Side-chain replacements in a minibinder against a DinB-like protein

A tryptophan on one of the target's helices stood out in this site, contacted by all three helices of the starting 68-residue minibinder and by one of its loops. The target was a DinB-like domain-containing protein from an unclassified Blastococcus.

Target sequence: MSSADLHRRIAPDANPIGWLAWHLLRVQDDHVAEVAGREQVWTAAGWAERFGLPFGPEETGYGFDAEQVAATRIPSPELLTGYAGAVHAQSAEFLRGITDADLDRVVDDRWDPPVTLWVRLVSVIGDDFQHLGQIGYLRGLLP

Starting binder sequence: FAFLMEKSEELKQVKPSGPEVKKFLLDAYYYTSRVLISLLEQDDDAFRKYFSKLTKAVVDYLEYANSQ

Predicted structure:
């Protein structure tokens, strides 16, 4: 997939494949690291520096407007696939260590009902499914 | 993906218990990662393979959980 393919916008406010993939991975990295009590790989393994994006390392893309999305310029598709592998590796390591009791623990009480670990982990995958569907749709539109 | 998004909402309602839950989470996270990579690499065979495995993992766990 070319750099042009990653940044192609089908409309002025449409999210391109590169942003969607980055956002998907940033959300998973951020949310799994939080519940694991670990530093996310984005910062701990130097991915933020390698991507070189023009905003702070804490940004996940949530709430980005069209200008911020346009500013999210992915240097190469290999960075995305490399980051995907690193995010999965940390997620899998965490998942191997969890117990049934862990899944019932509240990890976010700012919501009603409070979010348990199980609900958080399923929510991460559900958000992944949404963004993967958008990526798949856009892939079908490429020449 | 609409089907999978619907099933993810059903998963939130199921009580997570038993030996199958960890296998499900590991499989779901792995196959989701492979689906993303297959889309980025434009590998249609890998996409069909891992999308099918992902769908099966979700459906199988919901059937297991609903039988408890």
């Amino acid at each position: 997939m070319s750099s042009a393919d990653l940044h192609r916008r089908i409309a002025p406010d449409a999210n391109p494949i590169g942003w969607l993939a980055w956002h998907l991975l940033r959300v998973q990295d951020d949310h799994v690291a939080e519940v694991a009590g670990r530093e996310q790989v984005w910062t701990a393994a130097g991915w933020a520096e390698r991507f070189g994006l023009p905003f702070g390392p804490e940004e996940t893309g949530y709430g980005f407007d069209a200008e911020q999305v346009a500013a999210t310029r992915i240097p190469s598709p290999e960075l995305l696939t490399g980051y995907a592998g690193a995010v999965h590796a940390q997620s899998a390591e965490f998942l191997r260590g969890i117990t049934d009791a862990d899944l019932d623990r509240v990890v976010d009480d700012r919501w009603d009902p409070p979010v348990t670990l199980w609900v958080r982990l399923v929510s991460v995958i559900g958000d992944d499914f949404q963004h993967l569907g958008q990526i798949g749709y856009l892939r079908g539109l490429l020449p | 993906f609409a089907f999978l998004m619907e099933k993810s909402e059903e998963l939130k309602q199921v009580k997570p218990s038993g030996p199958e839950v960890k296998k499900f989470l590991l499989d779901a996270y792995y196959y989701t990662s492979r689906v993303l990579i297959s889309l980025l690499e434009q590998d249609d065979d890998a996409f069909r393979k891992y999308f099918s495995k992902l769908t099966k993992a979700v459906v199988d766990y919901l059937e297991y959980a609903n039988s408890q």

All structures and binding outcomes described here were predicted by a model, not measured. Each variant was made from the working design, the best one so far, and compared with it.

T32A shortened a threonine in binder helix 2 that lay against target D128. The replacement was predicted to be harmless but was not kept. Alanine only grazed target I125 and L132, suggesting that the aspartate contact contributed little.

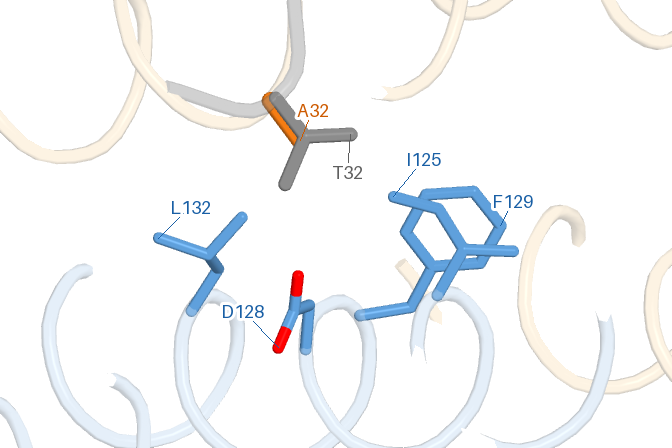
T32A is shown with the old side chain in gray, the new one in orange, and target I125, D128, F129 and L132 in blue. Only one of the repeated predictions is pictured each time, with dashes for its possible hydrogen bonds; only those that persist from model to model count as bonds in the text.

L40I altered a leucine near the end of helix 2 that touched target A21, L80 and T81. The variant matched the working design in silico and was set aside. Isoleucine met target P77 and T81, apparently trading one small patch for an equivalent one.

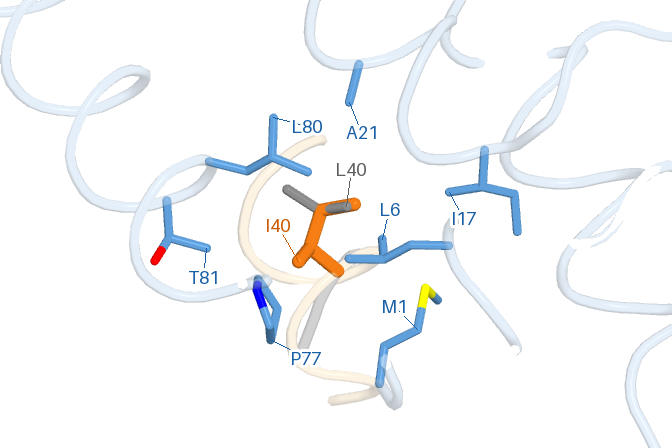
L40I is shown with target A21, P77, L80 and T81.

F1Y/I37A/L40E/E41Q replaced the same leucine, the N-terminal phenylalanine on target F129, L132 and G133, an isoleucine on target A84, and a glutamate near target T81. By the model, binding was about as likely as before, and the working design stood. Tyrosine moved to target Q130, while alanine and glutamine made only glancing contact. Binder E40 hydrogen-bonded to target T81 but approached the like-charged E78, so gains and losses may have cancelled.

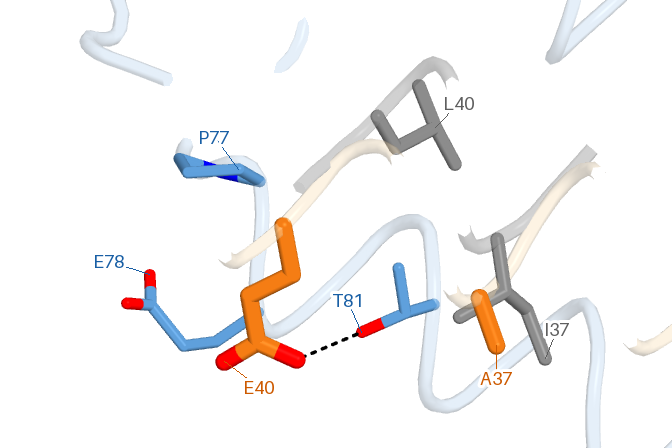
L40E and I37A are shown with target P77, E78 and T81, with the old binder laid onto the new pose.

M5Q/S8V/L40I/V58M combined the isoleucine at position 40 with changes in helices 1 and 3. Binder M5 had touched target F129 and Q130, binder S8 had touched F129, and binder V58 had no steady contact. This variant outperformed the starting binder in silico and became the working design. Glutamine hydrogen-bonded to the backbone of target G126, valine covered target V122, G126 and F129, and the new methionine reached F129. Better enclosure of that aromatic ring was a plausible cause. L40I alone had been neutral, but the other replacements could not be credited individually.

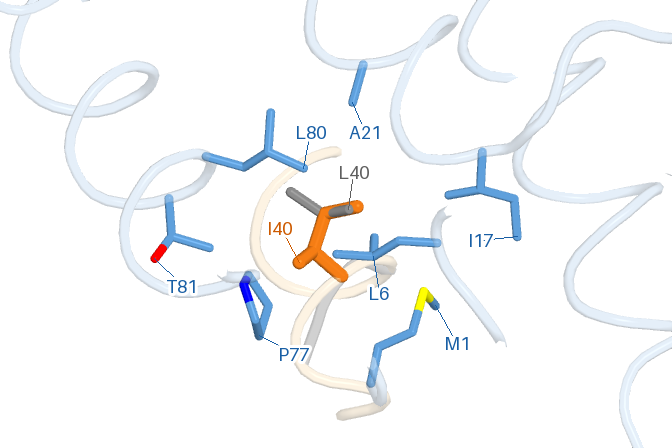
L40I, one of the combined replacements, is shown with target A21, P77, L80 and T81.

F1Y added a hydroxyl to the binder ring resting on target F129, L132 and G133. It was predicted to be harmful. Tyrosine kept the latter two contacts but left F129, perhaps because its polar tip suited that surface poorly. The earlier neutral combination had included F1Y, so the cost seemed to depend on context.

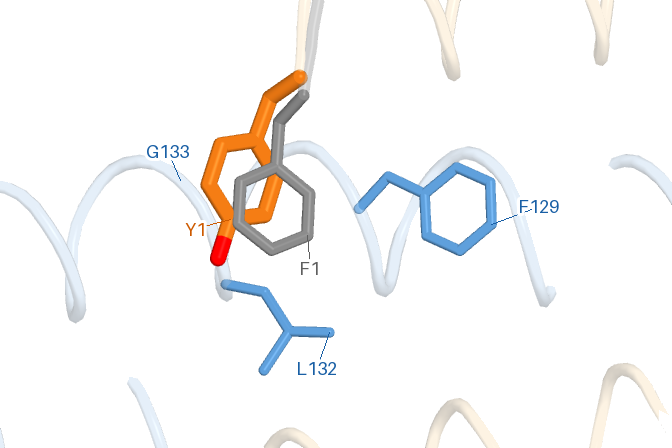
F1Y is shown with target F129, L132 and G133.

L4I/L11F/F24E/L54F changed binder L4 and L54, both on target F129, and binder L11 and F24, both on the prominent tryptophan, target W118. The variant underperformed in silico. The new hydrophobic residues retained those partners, but glutamate made no stable contact, and binder V8 lost target V122 and F129. Reduced cover of either aromatic ring could have been responsible.

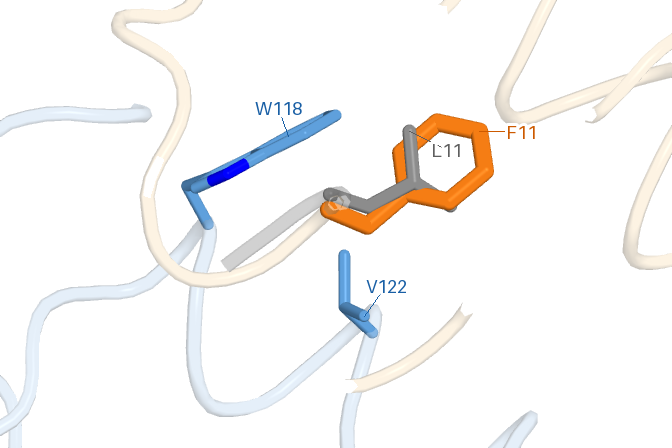
L11F is shown with target W118 and V122.

V8I enlarged the valine lying across target V122, G126 and F129. Predicted binding was essentially unchanged, and valine was retained. Isoleucine also reached target I125, so there appeared to be room for the extra carbon but little reward.

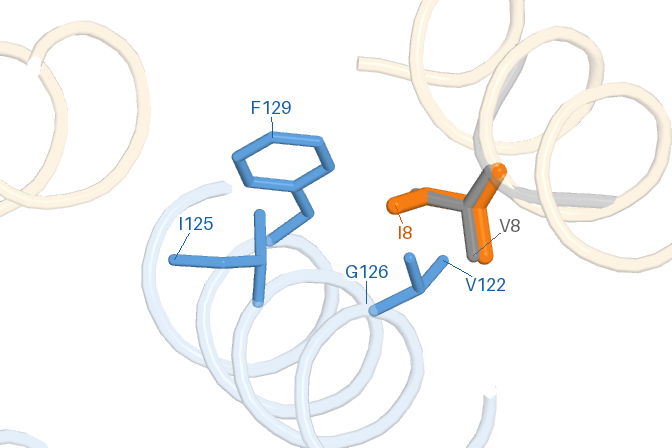
V8I is shown with target V122, I125, G126 and F129.

In L4V/Y29F/S33G/S38P, the most extensively engaged residue replaced was binder Y29, which sat among target Q28, S91, L95, L121, V124 and I125 and hydrogen-bonded to the L121 backbone. Binder L4 touched target F129, binder S33 touched target H88, and binder S38 grazed target R139. The model rated this variant far less likely to bind. Valine still reached F129, but phenylalanine lacked the hydrogen bond and glycine lost H88. Glycine and proline may also have destabilized helix 2, so no single cause could be assigned.

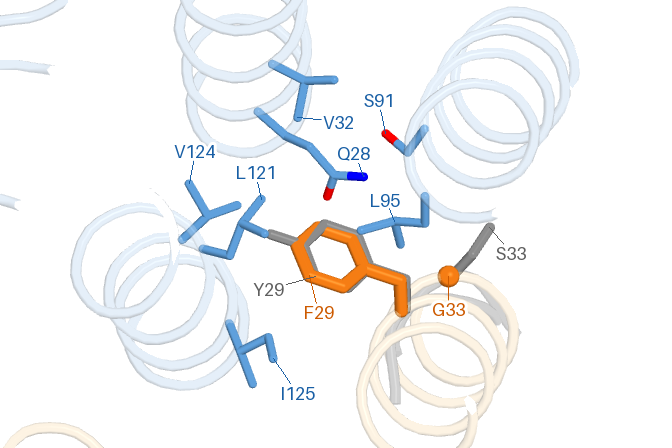
Y29F and S33G are shown with target Q28, S91, L95, L121, V124 and I125.

P16Y/G18Y/L25W/S33Y introduced large aromatics in the loop and helix 2. Proline had touched target L103 and W118, the glycine backbone had bonded to target D100, leucine had nestled against target L95, W118 and L121, and serine had met target H88. Together the replacements were predicted to be harmful. Each gained contacts, including a hydrogen bond from binder Y16 to target D104, yet binder K22 lost its bond to the target I98 backbone. The added bulk may have disturbed an already close fit.

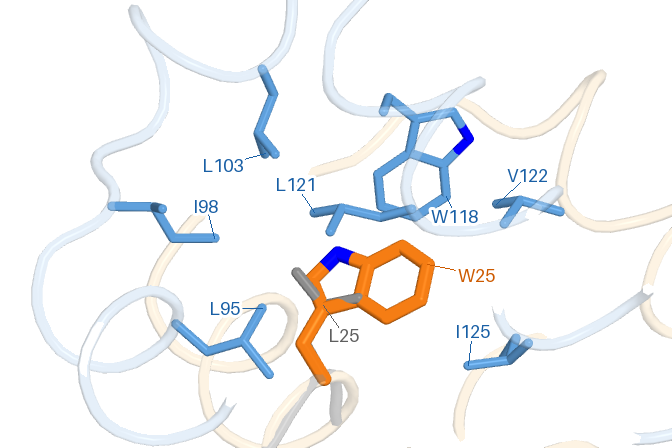
L25W is shown with target L95, W118, L121, V122 and I125.

Y30D/L36R/I40L/E41Q replaced a tyrosine on target H88, a leucine on target L25 and L132, the isoleucine on target P77 and T81, and the neighbouring glutamate. The variant underperformed the working design in silico, even though arginine formed a salt bridge with target D128 and a hydrogen bond with target Q28. Placing a charge among leucines may have cost more than these bonds returned, and the new aspartate scarcely reached H88.

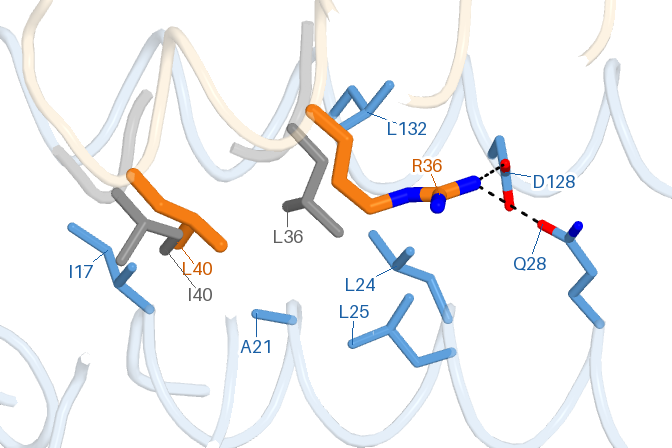
L36R and I40L are shown with target A21, L24, L25, Q28, D128 and L132.

L25W alone enlarged the binder leucine set against target L95, W118 and L121. Binding became less likely, by the model. The new tryptophan gained target V122 but lost W118, and binder V21 parted from target L103 and W118. The indole was probably too large to fit without displacing nearby contacts.

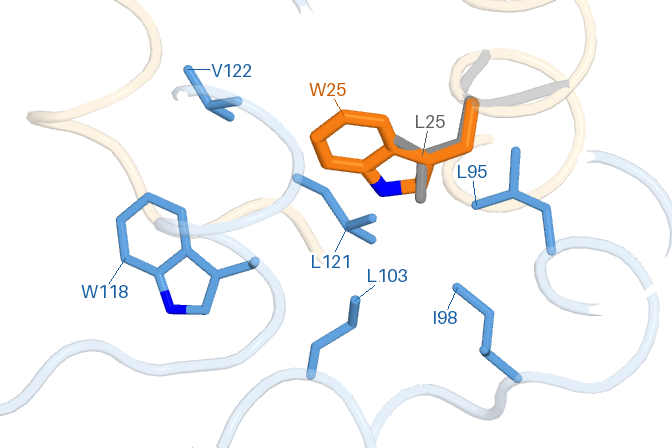
L25W is shown with target L95, L103, W118, L121 and V122.

T32A/I37V/Q42I/M58A changed a threonine on target D128 and F129, an isoleucine on target T81 and A84, a glutamine on target M1 and R139, and the methionine on target F129. The combination was predicted to be harmful. Binder I42 kept the glutamine's partners, but valine lost A84 and neither alanine reached F129. Uncovering that ring was a reasonable explanation, although it was not isolated.

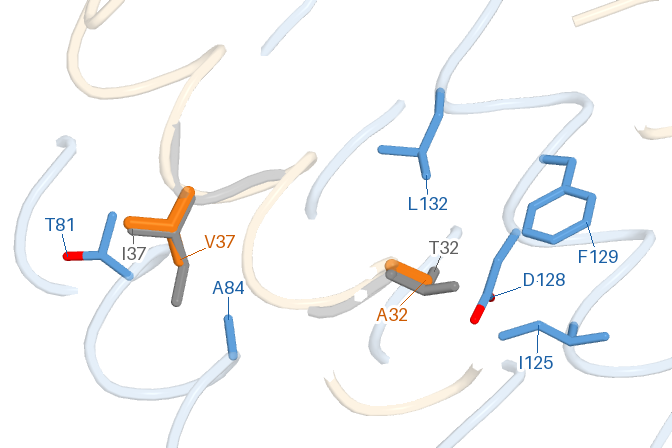
T32A and I37V are shown with target T81, A84, I125, D128 and F129.

F1M exchanged the N-terminal ring on target F129, L132 and G133 for a flexible, nonpolar chain. The replacement was predicted to be helpful and entered the working design. Methionine touched the same residues, so the contacts did not explain the gain; it may have conformed better to the surface. Binder Q5 lost contact with target F129, as it had in several poorer variants, suggesting that this contact was dispensable.

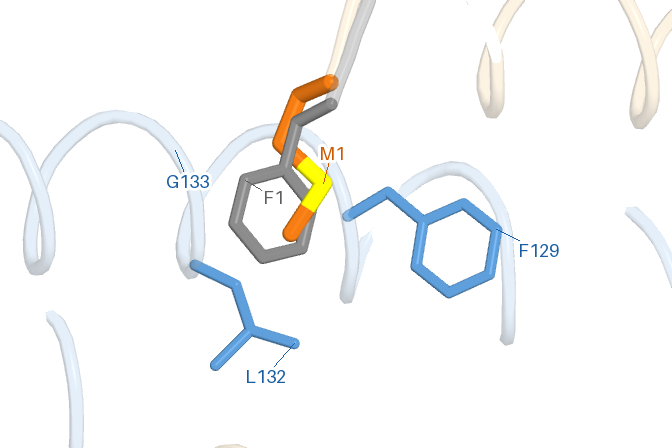
F1M is shown with target F129, L132 and G133.

I37V trimmed the helix 2 isoleucine touching target T81 and A84. It was harmless in the prediction but was not carried forward. Valine kept only T81, consistent with a minor role for the A84 contact.

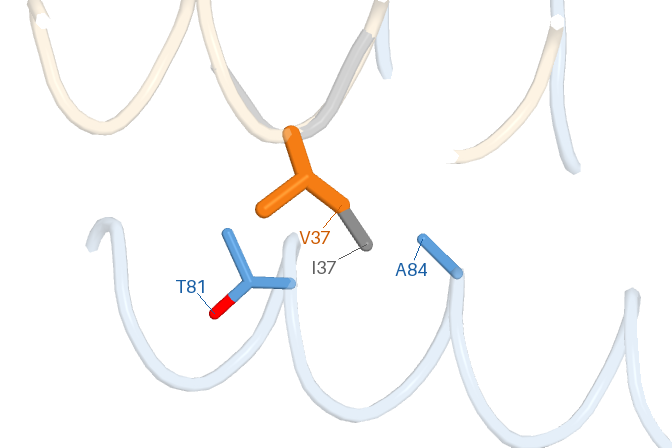
I37V is shown with target T81 and A84.

V21A shortened a valine early in helix 2 that rested on target L103 and W118. The variant performed about equally in silico, and valine stayed. Alanine merely brushed both residues, whose cover by binder P16 may have sufficed.

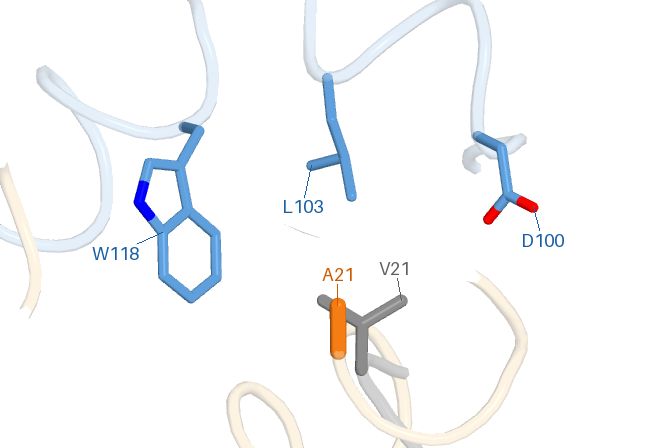
V21A is shown with target D100, L103 and W118.

P16E/L25W/L26F/Y29F replaced the proline and leucine flanking target W118, another leucine on target A92, L95 and R96, and the tyrosine bonded to target L121. This variant underperformed in silico. Glutamate hardly reached W118, binder F26 kept only A92, and binder F29 lacked the hydrogen bond. These losses may have outweighed the new tryptophan's wider contacts and a salt bridge from binder K15 to target D104.

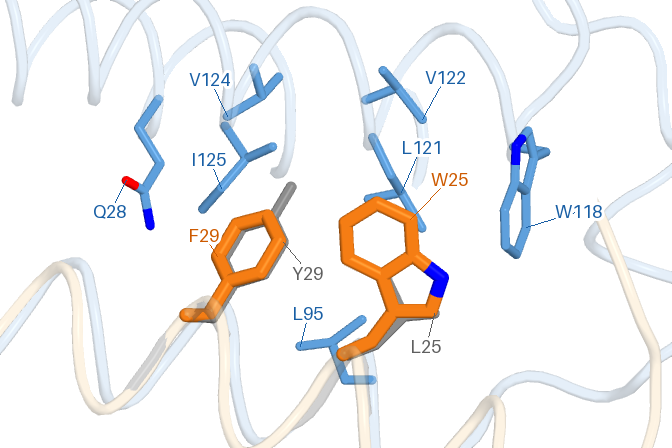
Y29F and L25W are shown with target Q28, L95, W118, L121, V122, V124 and I125.

The best design overall carried F1M/M5Q/S8V/L40I/V58M. It far outperformed the starting binder in silico, and its interface was predicted with confidence.

Final binder sequence: MAFLQEKVEELKQVKPSGPEVKKFLLDAYYYTSRVLISLIEQDDDAFRKYFSKLTKAMVDYLEYANSQ

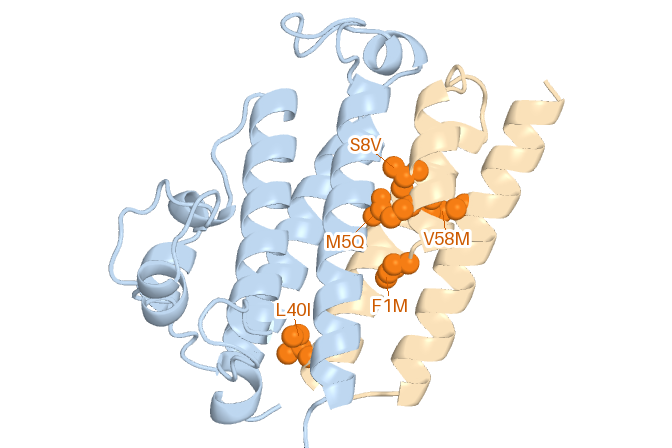
The final complex is shown with the target in pale blue, the binder in pale orange, and side chains that differ from the start as orange spheres.

The predictions favored a binder that surrounded target F129 with nonpolar side chains: methionine at positions 1 and 58, leucine at 4 and 54, and valine or isoleucine at 8, with glutamine at 5 bonding to the nearby target backbone. Of these, only methionine at 1 was shown to help by itself. Around target W118, they favored retaining binder L11, P16, F24 and especially L25, where tryptophan was disfavored. Tyrosine at 29, with its hydrogen bond, and leucine at 36 also appeared worth keeping, although that evidence came from combined replacements. Binder positions 21, 37 and 40 tolerated modest changes, as did 32 in the starting design. The model disfavored combinations that put charges on the central hydrophobic contacts, crowded the interface with large aromatics, or placed glycine and proline within helix 2.